The target is a DUF3349 domain-containing protein from Micromonospora.

Target sequence (residues named without a prefix): MLPSHLIRELETLRRAYPDGVPGEDYLPLLVVLWPDFSDRNLAAVVAELTQGHPVDVNHDATAAVAGRRRPPASDVERVRERLASAGYVVDDGETHE

Starting antibody Fv (heavy chain H: and light chain L:, each numbered sequentially): VH: QVQLVQSGAEVKKPGASVKVSCKASGYTDTDSFIHWVRQAPGQGLEWMGYIKPRYGLVKYNEKFRGKATMTSDTSASTAYMELSSLRSDDTAVYYCARDDDLDYYLEYWGQGTTVTVSS VL: DIVMTQSPSTLSASVGDRVTITCKASQDIYTDLAWYQQKPGKAPKLLISDASKLQSGVPSRFSGSGSGTEFTLTISSLQPDDFATYFCQQYYKRTKTFGQGTKLEIK

A model of the two together, with the target as the first chain:
Amino acid sequence: MLPSHLIRELETLRRAYPDGVPGEDYLPLLVVLWPDFSDRNLAAVVAELTQGHPVDVNHDATAAVAGRRRPPASDVERVRERLASAGYVVDDGETHE
Amino acid sequence: QVQLVQSGAEVKKPGASVKVSCKASGYTDTDSFIHWVRQAPGQGLEWMGYIKPRYGLVKYNEKFRGKATMTSDTSASTAYMELSSLRSDDTAVYYCARDDDLDYYLEYWGQGTTVTVSS
Amino acid sequence: DIVMTQSPSTLSASVGDRVTITCKASQDIYTDLAWYQQKPGKAPKLLISDASKLQSGVPSRFSGSGSGTEFTLTISSLQPDDFATYFCQQYYKRTKTFGQGTKLEIK
């Protein structure tokens, strides 16, 4: 059951990953989404997408962004393009974080 | 009981810097966020950013990027916020506040540190 | 940034009155809204989270409602301890923003 919270965001991500998120895309995905969500909302939407746990998602996202487990920039850009192709739009287009 | 105790009031001249501390005591979780909030005299609350002390990860409100520097010392359970190149409009009360988990609302607040910038 | 607009800016009321304070978000924030109370010289105190969840130790005369873009804080029977400034705050996005505040004064 989809939570009513963040339904639009989740549906866009599911269009990009209809068969689930491949392992090599997981950390790049968290990096791409980081600027657009609070930690709470990032954890909730990605945990639902991956059938994971929000606490684990928050830990993974922090490690990826803080550099301890930062994925290659090429993977981040590949995932960014995949989301854009599925209709994902940066809703705060002037942020540079 | 989580308690946040901030350093005392500061009076500074324009151009100086100030470093405010926020020490956590009682039961604490090192994965928590420490937020900084400004309140100019007679004004509302303004979110400045946060630090996640375990990782040293900082998110600034862009208005304060370059003005504020947030750091932490996890061994001392203390977060710091430094303001540089002080101007009279930096005069305000600066609060630290804590969220225990996922970047939620601000459940625990320090008592505030008054910074006065005058010539 | 998400702009939070409170109304009214100042409210004069008497003990026993029912008061309502409104907070409007510039975009849909679902229920990611908190209400704070602040007395002069003191730090803010969290009253309500998730638009309507009353925090432990907060009197039941306080209530919150709303979702999406419009939210209200209601005090059902005003007490002397309730004269303070009230702020809403969104936590839907990473950058947190507060409403400008509503000062509740004795009439």

All structures and binding outcomes here are computer predictions, not measurements.

Problem: How does the starting design respond to L:D50L/L:Y91H/L:R94E, in CDR-L2 and CDR-L3?

Solution: These changes are predicted to destabilize the complex greatly, so the start remains the running best. Originally, L:Asp50 forms a salt bridge with Arg40, while L:Tyr91 only grazes Ser38 and Arg40. L:Arg94 pairs with Asp39 and hydrogen-bonds to the backbone of Trp34 and Phe37. The variant cannot be placed reliably, but leucine cannot make a salt bridge, and glutamate plausibly repels Asp39.

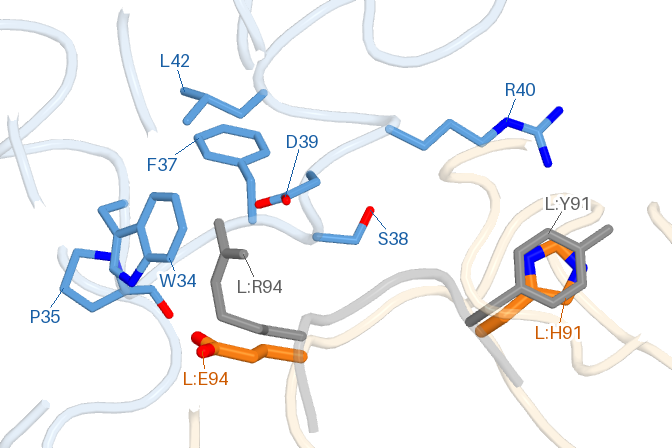
L:R94E/L:Y91H is overlaid on the earlier pose near Trp34, Asp39 and Arg40, with old side chains gray, new ones orange and target residues blue. In every panel, a dashed line is a polar contact in that particular model; the text goes by what most predictions agree on, which may be fewer bonds.

Problem: What follows from L:D32G/L:Y92H/L:R94Y, in CDR-L1 and CDR-L3?

Solution: The combination is computed to be highly unfavorable and is dropped. Glycine removes the side chain with which L:Asp32 pairs with Arg40 and hydrogen-bonds to Asn41, and tyrosine lacks the charge L:Arg94 offers Asp39. L:Tyr92 bonds to Ser38 and Asn41 through its backbone, which histidine could in principle preserve. With no dependable pose, the lost charge pairs are only suspects.

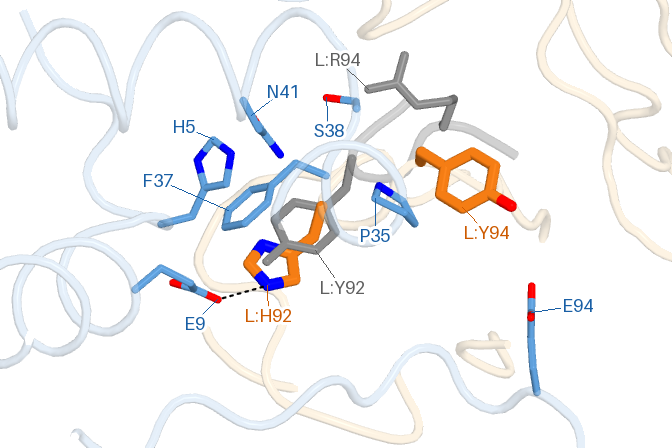
L:R94Y/L:Y92H appears with target residues including Phe37, Ser38 and Asn41.

Problem: What is the effect of H:V58T/L:D32Y, in CDR-H2 and CDR-L1?

Solution: The pair is predicted to destabilize the complex severely, leaving the running best unchanged. H:Val58 has no consistent target contact, whereas L:Asp32 engages Arg40 and Asn41. The light-chain change is thus the likelier cause, although this design yields no trustworthy pose and does not separate the two.

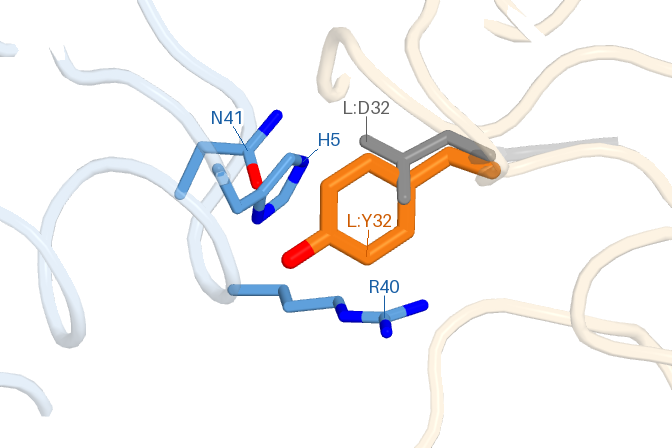
L:D32Y is laid onto the earlier pose beside His5, Arg40 and Asn41.

Problem: How does H:F33S/H:K52H/L:D50L, spanning CDR-H1, CDR-H2 and CDR-L2, fare?

Solution: It is computed to be strongly unfavorable and is not kept. In the running best, H:Phe33 rests against Asp39, H:Lys52 hydrogen-bonds to Thr62, and L:Asp50 pairs with Arg40. Serine offers less surface, histidine less reach and leucine no charge. Any of these losses could matter, and the variant's placement is too uncertain to say which.

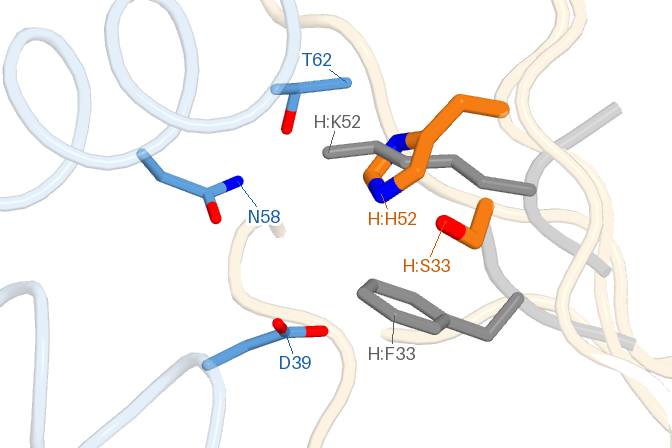
H:K52H/H:F33S is shown with Asp39, Asn58 and Thr62.

Problem: What does the CDR-L1 change L:D32Y do alone?

Solution: By itself it is predicted to destabilize the complex greatly, and the start stays in place. No reliable pose emerges, so the earlier result with this tyrosine needs no help from H:V58T. In these surroundings, a neutral ring apparently cannot make up for the aspartate's salt bridge to Arg40 and hydrogen bond to Asn41.

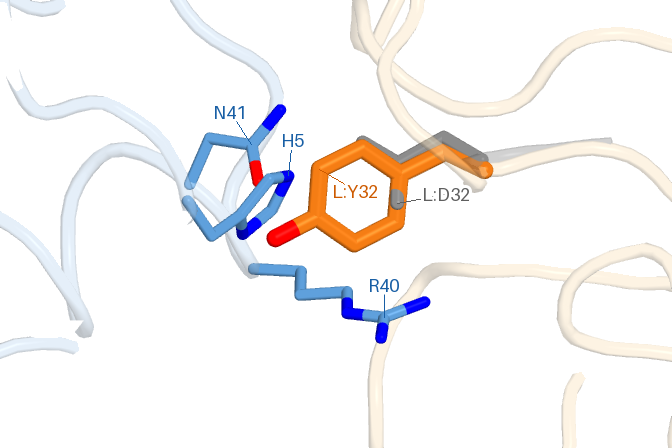
His5, Arg40 and Asn41 surround L:D32Y, superimposed on the earlier pose.

Problem: What happens with H:T30D/H:F33Y, both in CDR-H1?

Solution: The pair is predicted to stabilize the complex and gives the new running best. H:Tyr33 keeps the ring's packing against Asp39 and adds a hydrogen bond to it, as suits a hydroxyl beside a carboxylate. Position H:30 has no lasting target contact before or after, and elsewhere H:Arg65 loses its salt bridge to Glu97. The tyrosine is the more obvious explanation, but neither change is tested alone.

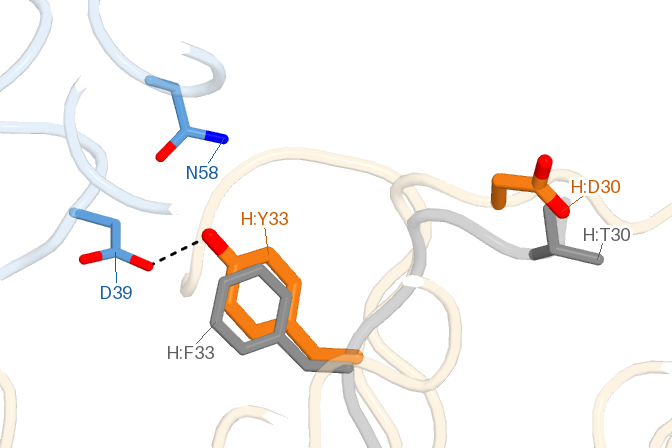
H:F33Y/H:T30D is drawn with Asp39 and Asn58.

Problem: How does H:Y104E, in CDR-H3, affect this running best?

Solution: The change is computed to be favorable and is carried forward. The tyrosine simply lies against Arg40. Glutamate retains that packing and adds hydrogen bonds to the backbone of Asp39 and Arg40. Backbone NH groups are good partners for a carboxylate, which probably outweighs the nearby negative charge of Asp39. Meanwhile H:Tyr33 gains a hydrogen bond to Asn58, H:Lys52 loses its bond to Thr62, and H:Asp103 lets go of Ser38 and Asp39.

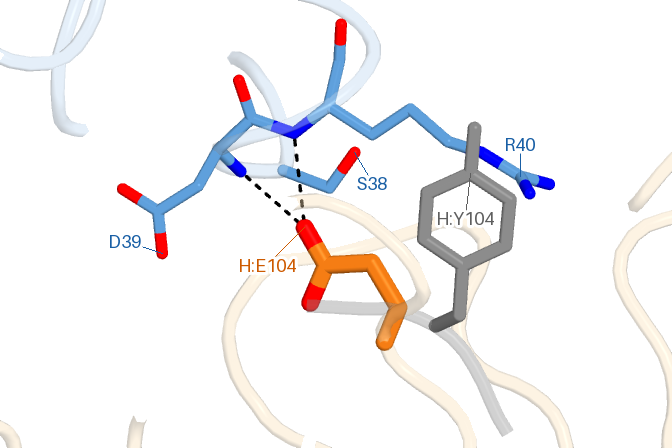
H:Y104E is shown beside Ser38, Asp39 and Arg40.

Problem: What comes of H:D103K/L:D32Y/L:D50W, in CDR-H3, CDR-L1 and CDR-L2?

Solution: Together these changes are predicted to stabilize the complex, and all three join the running best. Both light-chain salt bridges to Arg40 disappear. Instead, L:Trp50 lies against Arg40, and L:Tyr32 packs and hydrogen-bonds with His5 and Asn41. Position H:103 only brushes Arg40 with either side chain. The backbone of H:Leu102 gains a bond to Arg40, while L:Lys93 loses one to the Asp36 backbone.

L:D32Y is highly unfavorable in the starting model, so context matters. Perhaps H:Glu104 and L:Trp50 now hold Arg40 well enough to make the aspartates dispensable, though the separate contributions are unknown.

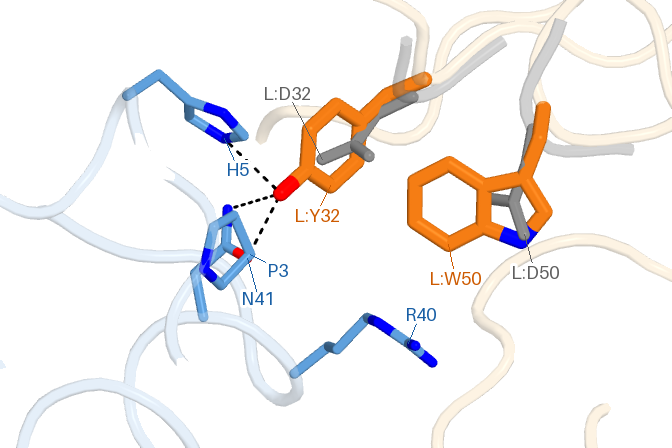
L:D32Y/L:D50W appears with Pro3, His5, Arg40 and Asn41.

Problem: What does L:Y30T do in CDR-L1?

Solution: This change is computed to be unfavorable and is set aside. Threonine still touches His5, as the tyrosine does, but neighboring L:Tyr32 loses its hydrogen bond to that residue. The salt bridge from H:Lys59 to Glu97 also goes, while the L:Tyr92 backbone gains a bond to Asn41. The larger ring may help seat His5 against the loop.

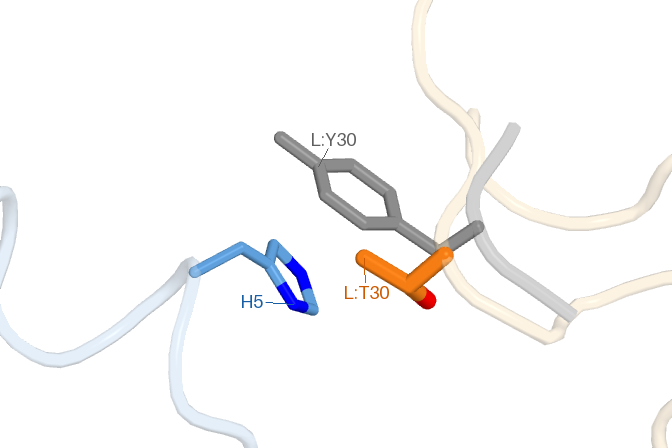
L:Y30T is drawn next to His5.

Problem: How does the CDR-H2 pair H:K52I/H:R54D compare with the running best?

Solution: It is predicted to destabilize the complex markedly and is discarded. H:Lys52 hydrogen-bonds to Asn58 and leans on Thr62, whereas isoleucine loses the bond and scarcely reaches Thr62. H:Arg54 packs against His59, while the aspartate instead bonds to Arg68 through its backbone. The salt bridge to Glu97 is lost too, although L:Tyr92 gains a backbone bond to Asn41. Long polar side chains seem to suit this helix, but the two effects cannot be separated.

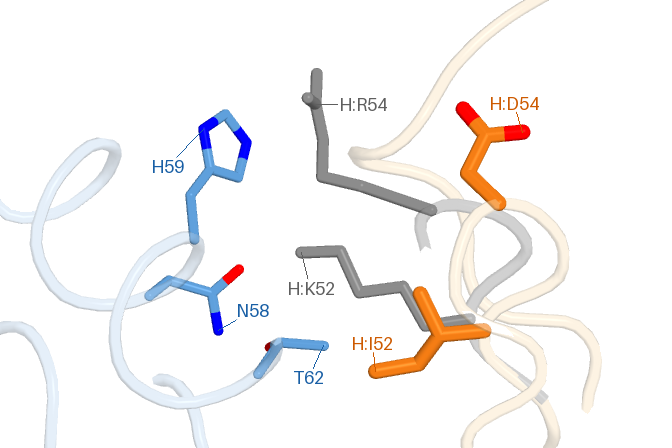
H:K52I/H:R54D is shown with Asn58, His59 and Thr62.

Problem: What is the result of H:L57H, also in CDR-H2?

Solution: Histidine here is computed to be very unfavorable, so leucine stays. H:Leu57 nestles among Trp34, Thr62, Val65 and Ala66, a largely nonpolar patch. Histidine keeps Trp34 and Thr62 but loses Val65 and Ala66. Its flat, polar ring probably fills the space less well than a branched hydrocarbon.

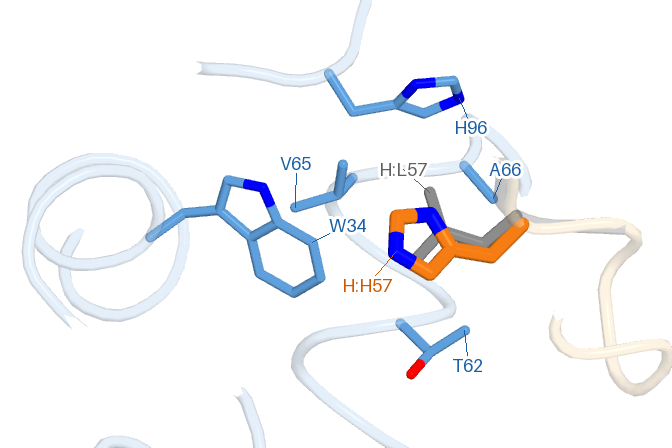
H:L57H appears with Trp34, Thr62, Val65, Ala66 and His96.

Problem: What happens when H:E104Y restores the original residue at this CDR-H3 position?

Solution: The reversal is predicted to destabilize the complex sharply, and glutamate is retained. In the running best, H:Glu104 hydrogen-bonds to Ser38 and the backbone of Asp39 and Arg40. With tyrosine, no credible pose is found. The starting design does accommodate tyrosine, which suggests that glutamate matters more once the light-chain aspartates no longer hold Arg40.

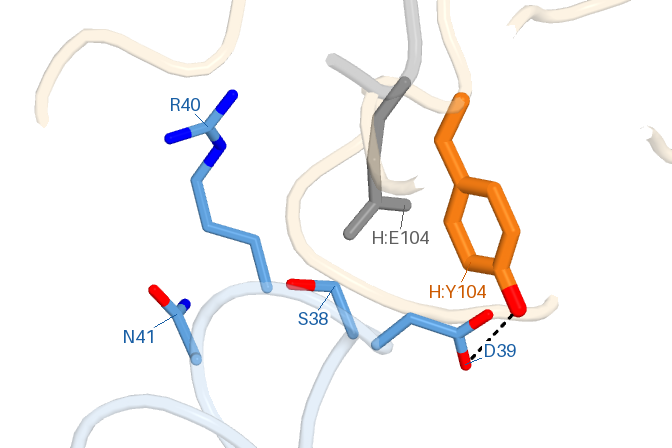
H:E104Y is drawn beside Ser38, Asp39, Arg40 and Asn41.

Problem: How does H:L102D/H:E104Q/L:W50Y, in CDR-H3 and CDR-L2, turn out?

Solution: The set is computed to be highly unfavorable and is not adopted. All three original residues press against Arg40, and H:Leu102 also touches Asp39 and Asn58. Aspartate would bring negative charge near Asp39, glutamine removes the charge from a hydrogen-bond acceptor, and tyrosine offers a smaller ring than tryptophan. Without a reliable pose, these remain possible causes only.

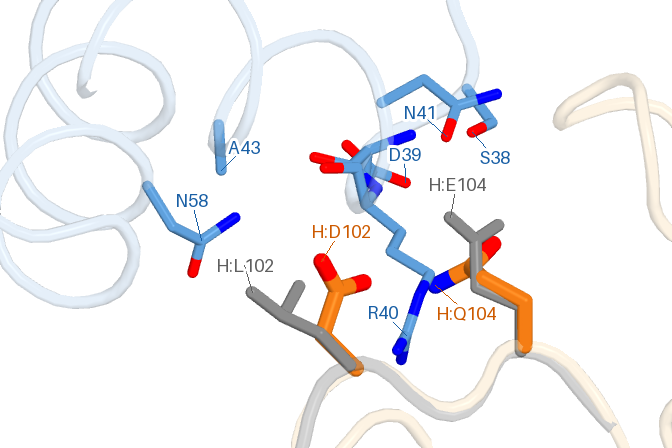
H:L102D/H:E104Q is overlaid on the earlier pose near Ser38, Asp39, Arg40 and Asn58.

Problem: What does L:R94W do in CDR-L3?

Solution: Tryptophan is predicted to destabilize the complex substantially, so arginine remains. The new residue packs against Phe37, Ser38, Glu94 and Thr95 of the target and hydrogen-bonds to Glu94. However, it gives up the arginine's salt bridge to Asp39 and bonds to the backbone of Trp34 and Phe37. H:Lys59 switches from Glu97 to Asp39, apparently without compensating. Arginine's combination of charge and hydrogen-bond donors seems hard to replace, consistent with the earlier glutamate and tyrosine designs.

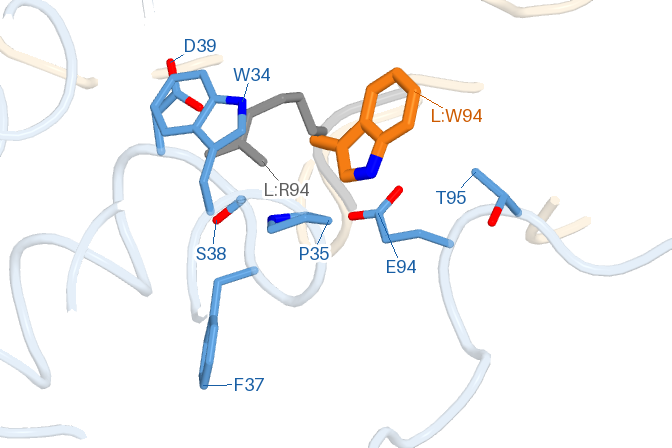
L:R94W is shown with target residues including Trp34, Phe37, Asp39 and Glu94.

Problem: What follows from the CDR-H3 change H:E104K?

Solution: The charge reversal is computed to be strongly unfavorable, and the running best stands. The binder adopts a different pose, with lysine against His5 in place of the glutamate's contacts with Ser38, Asp39 and Arg40. Lysine's side chain cannot accept hydrogen bonds from backbone NH groups and may repel Arg40, which could explain the shift.

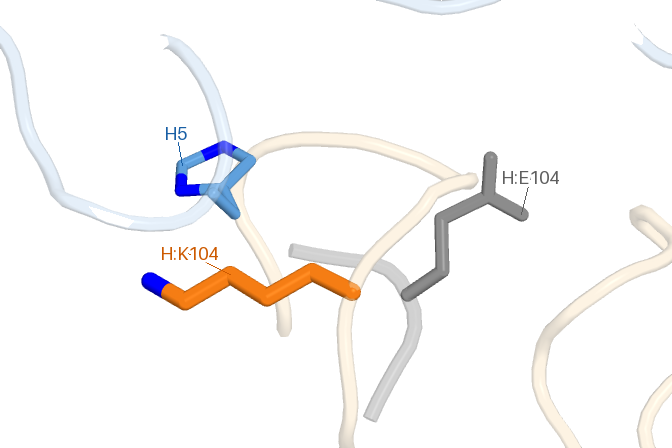
H:E104K is drawn with His5, with the earlier binder laid onto this design's pose.

The best design overall carries H:T30D/H:F33Y/H:D103K/H:Y104E/L:D32Y/L:D50W. Relative to the start, these changes are predicted to stabilize the complex greatly, and the interface is modelled with confidence.

Its sequence: VH: QVQLVQSGAEVKKPGASVKVSCKASGYTDDDSYIHWVRQAPGQGLEWMGYIKPRYGLVKYNEKFRGKATMTSDTSASTAYMELSSLRSDDTAVYYCARDDDLKEYLEYWGQGTTVTVSS VL: DIVMTQSPSTLSASVGDRVTITCKASQDIYTYLAWYQQKPGKAPKLLISWASKLQSGVPSRFSGSGSGTEFTLTISSLQPDDFATYFCQQYYKRTKTFGQGTKLEIK

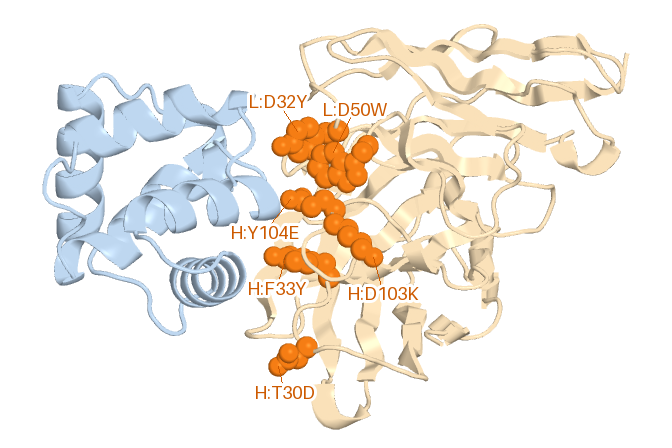
The whole complex shows the target in pale blue and the binder in pale orange, with side chains that differ from the start as orange spheres.

The predictions favor a binder built around the target's Ser38 to Asn41 stretch. Glutamate at H:104 accepts hydrogen bonds there, and arginine at L:94 pairs with Asp39 while bonding to the nearby backbone. Leucine at H:102 and tryptophan at L:50 pack around Arg40, and tyrosine at H:33 spans Asp39 and Asn58, though these three are tested only in combinations. Farther out, the models prefer nonpolar leucine at H:57 against Trp34, Val65 and Ala66, long polar side chains at H:52 and H:54 facing Asn58 and His59, and tyrosines at L:30 and L:32 beside His5.

They disfavor replacing L:Arg94, putting lysine or tyrosine at H:104, placing histidine at H:57 or shrinking L:Tyr30 to threonine. Giving up the light-chain salt bridges to Arg40 is computed to be favorable only in the design that already has H:Glu104 and introduces both aromatic residues together with H:Lys103.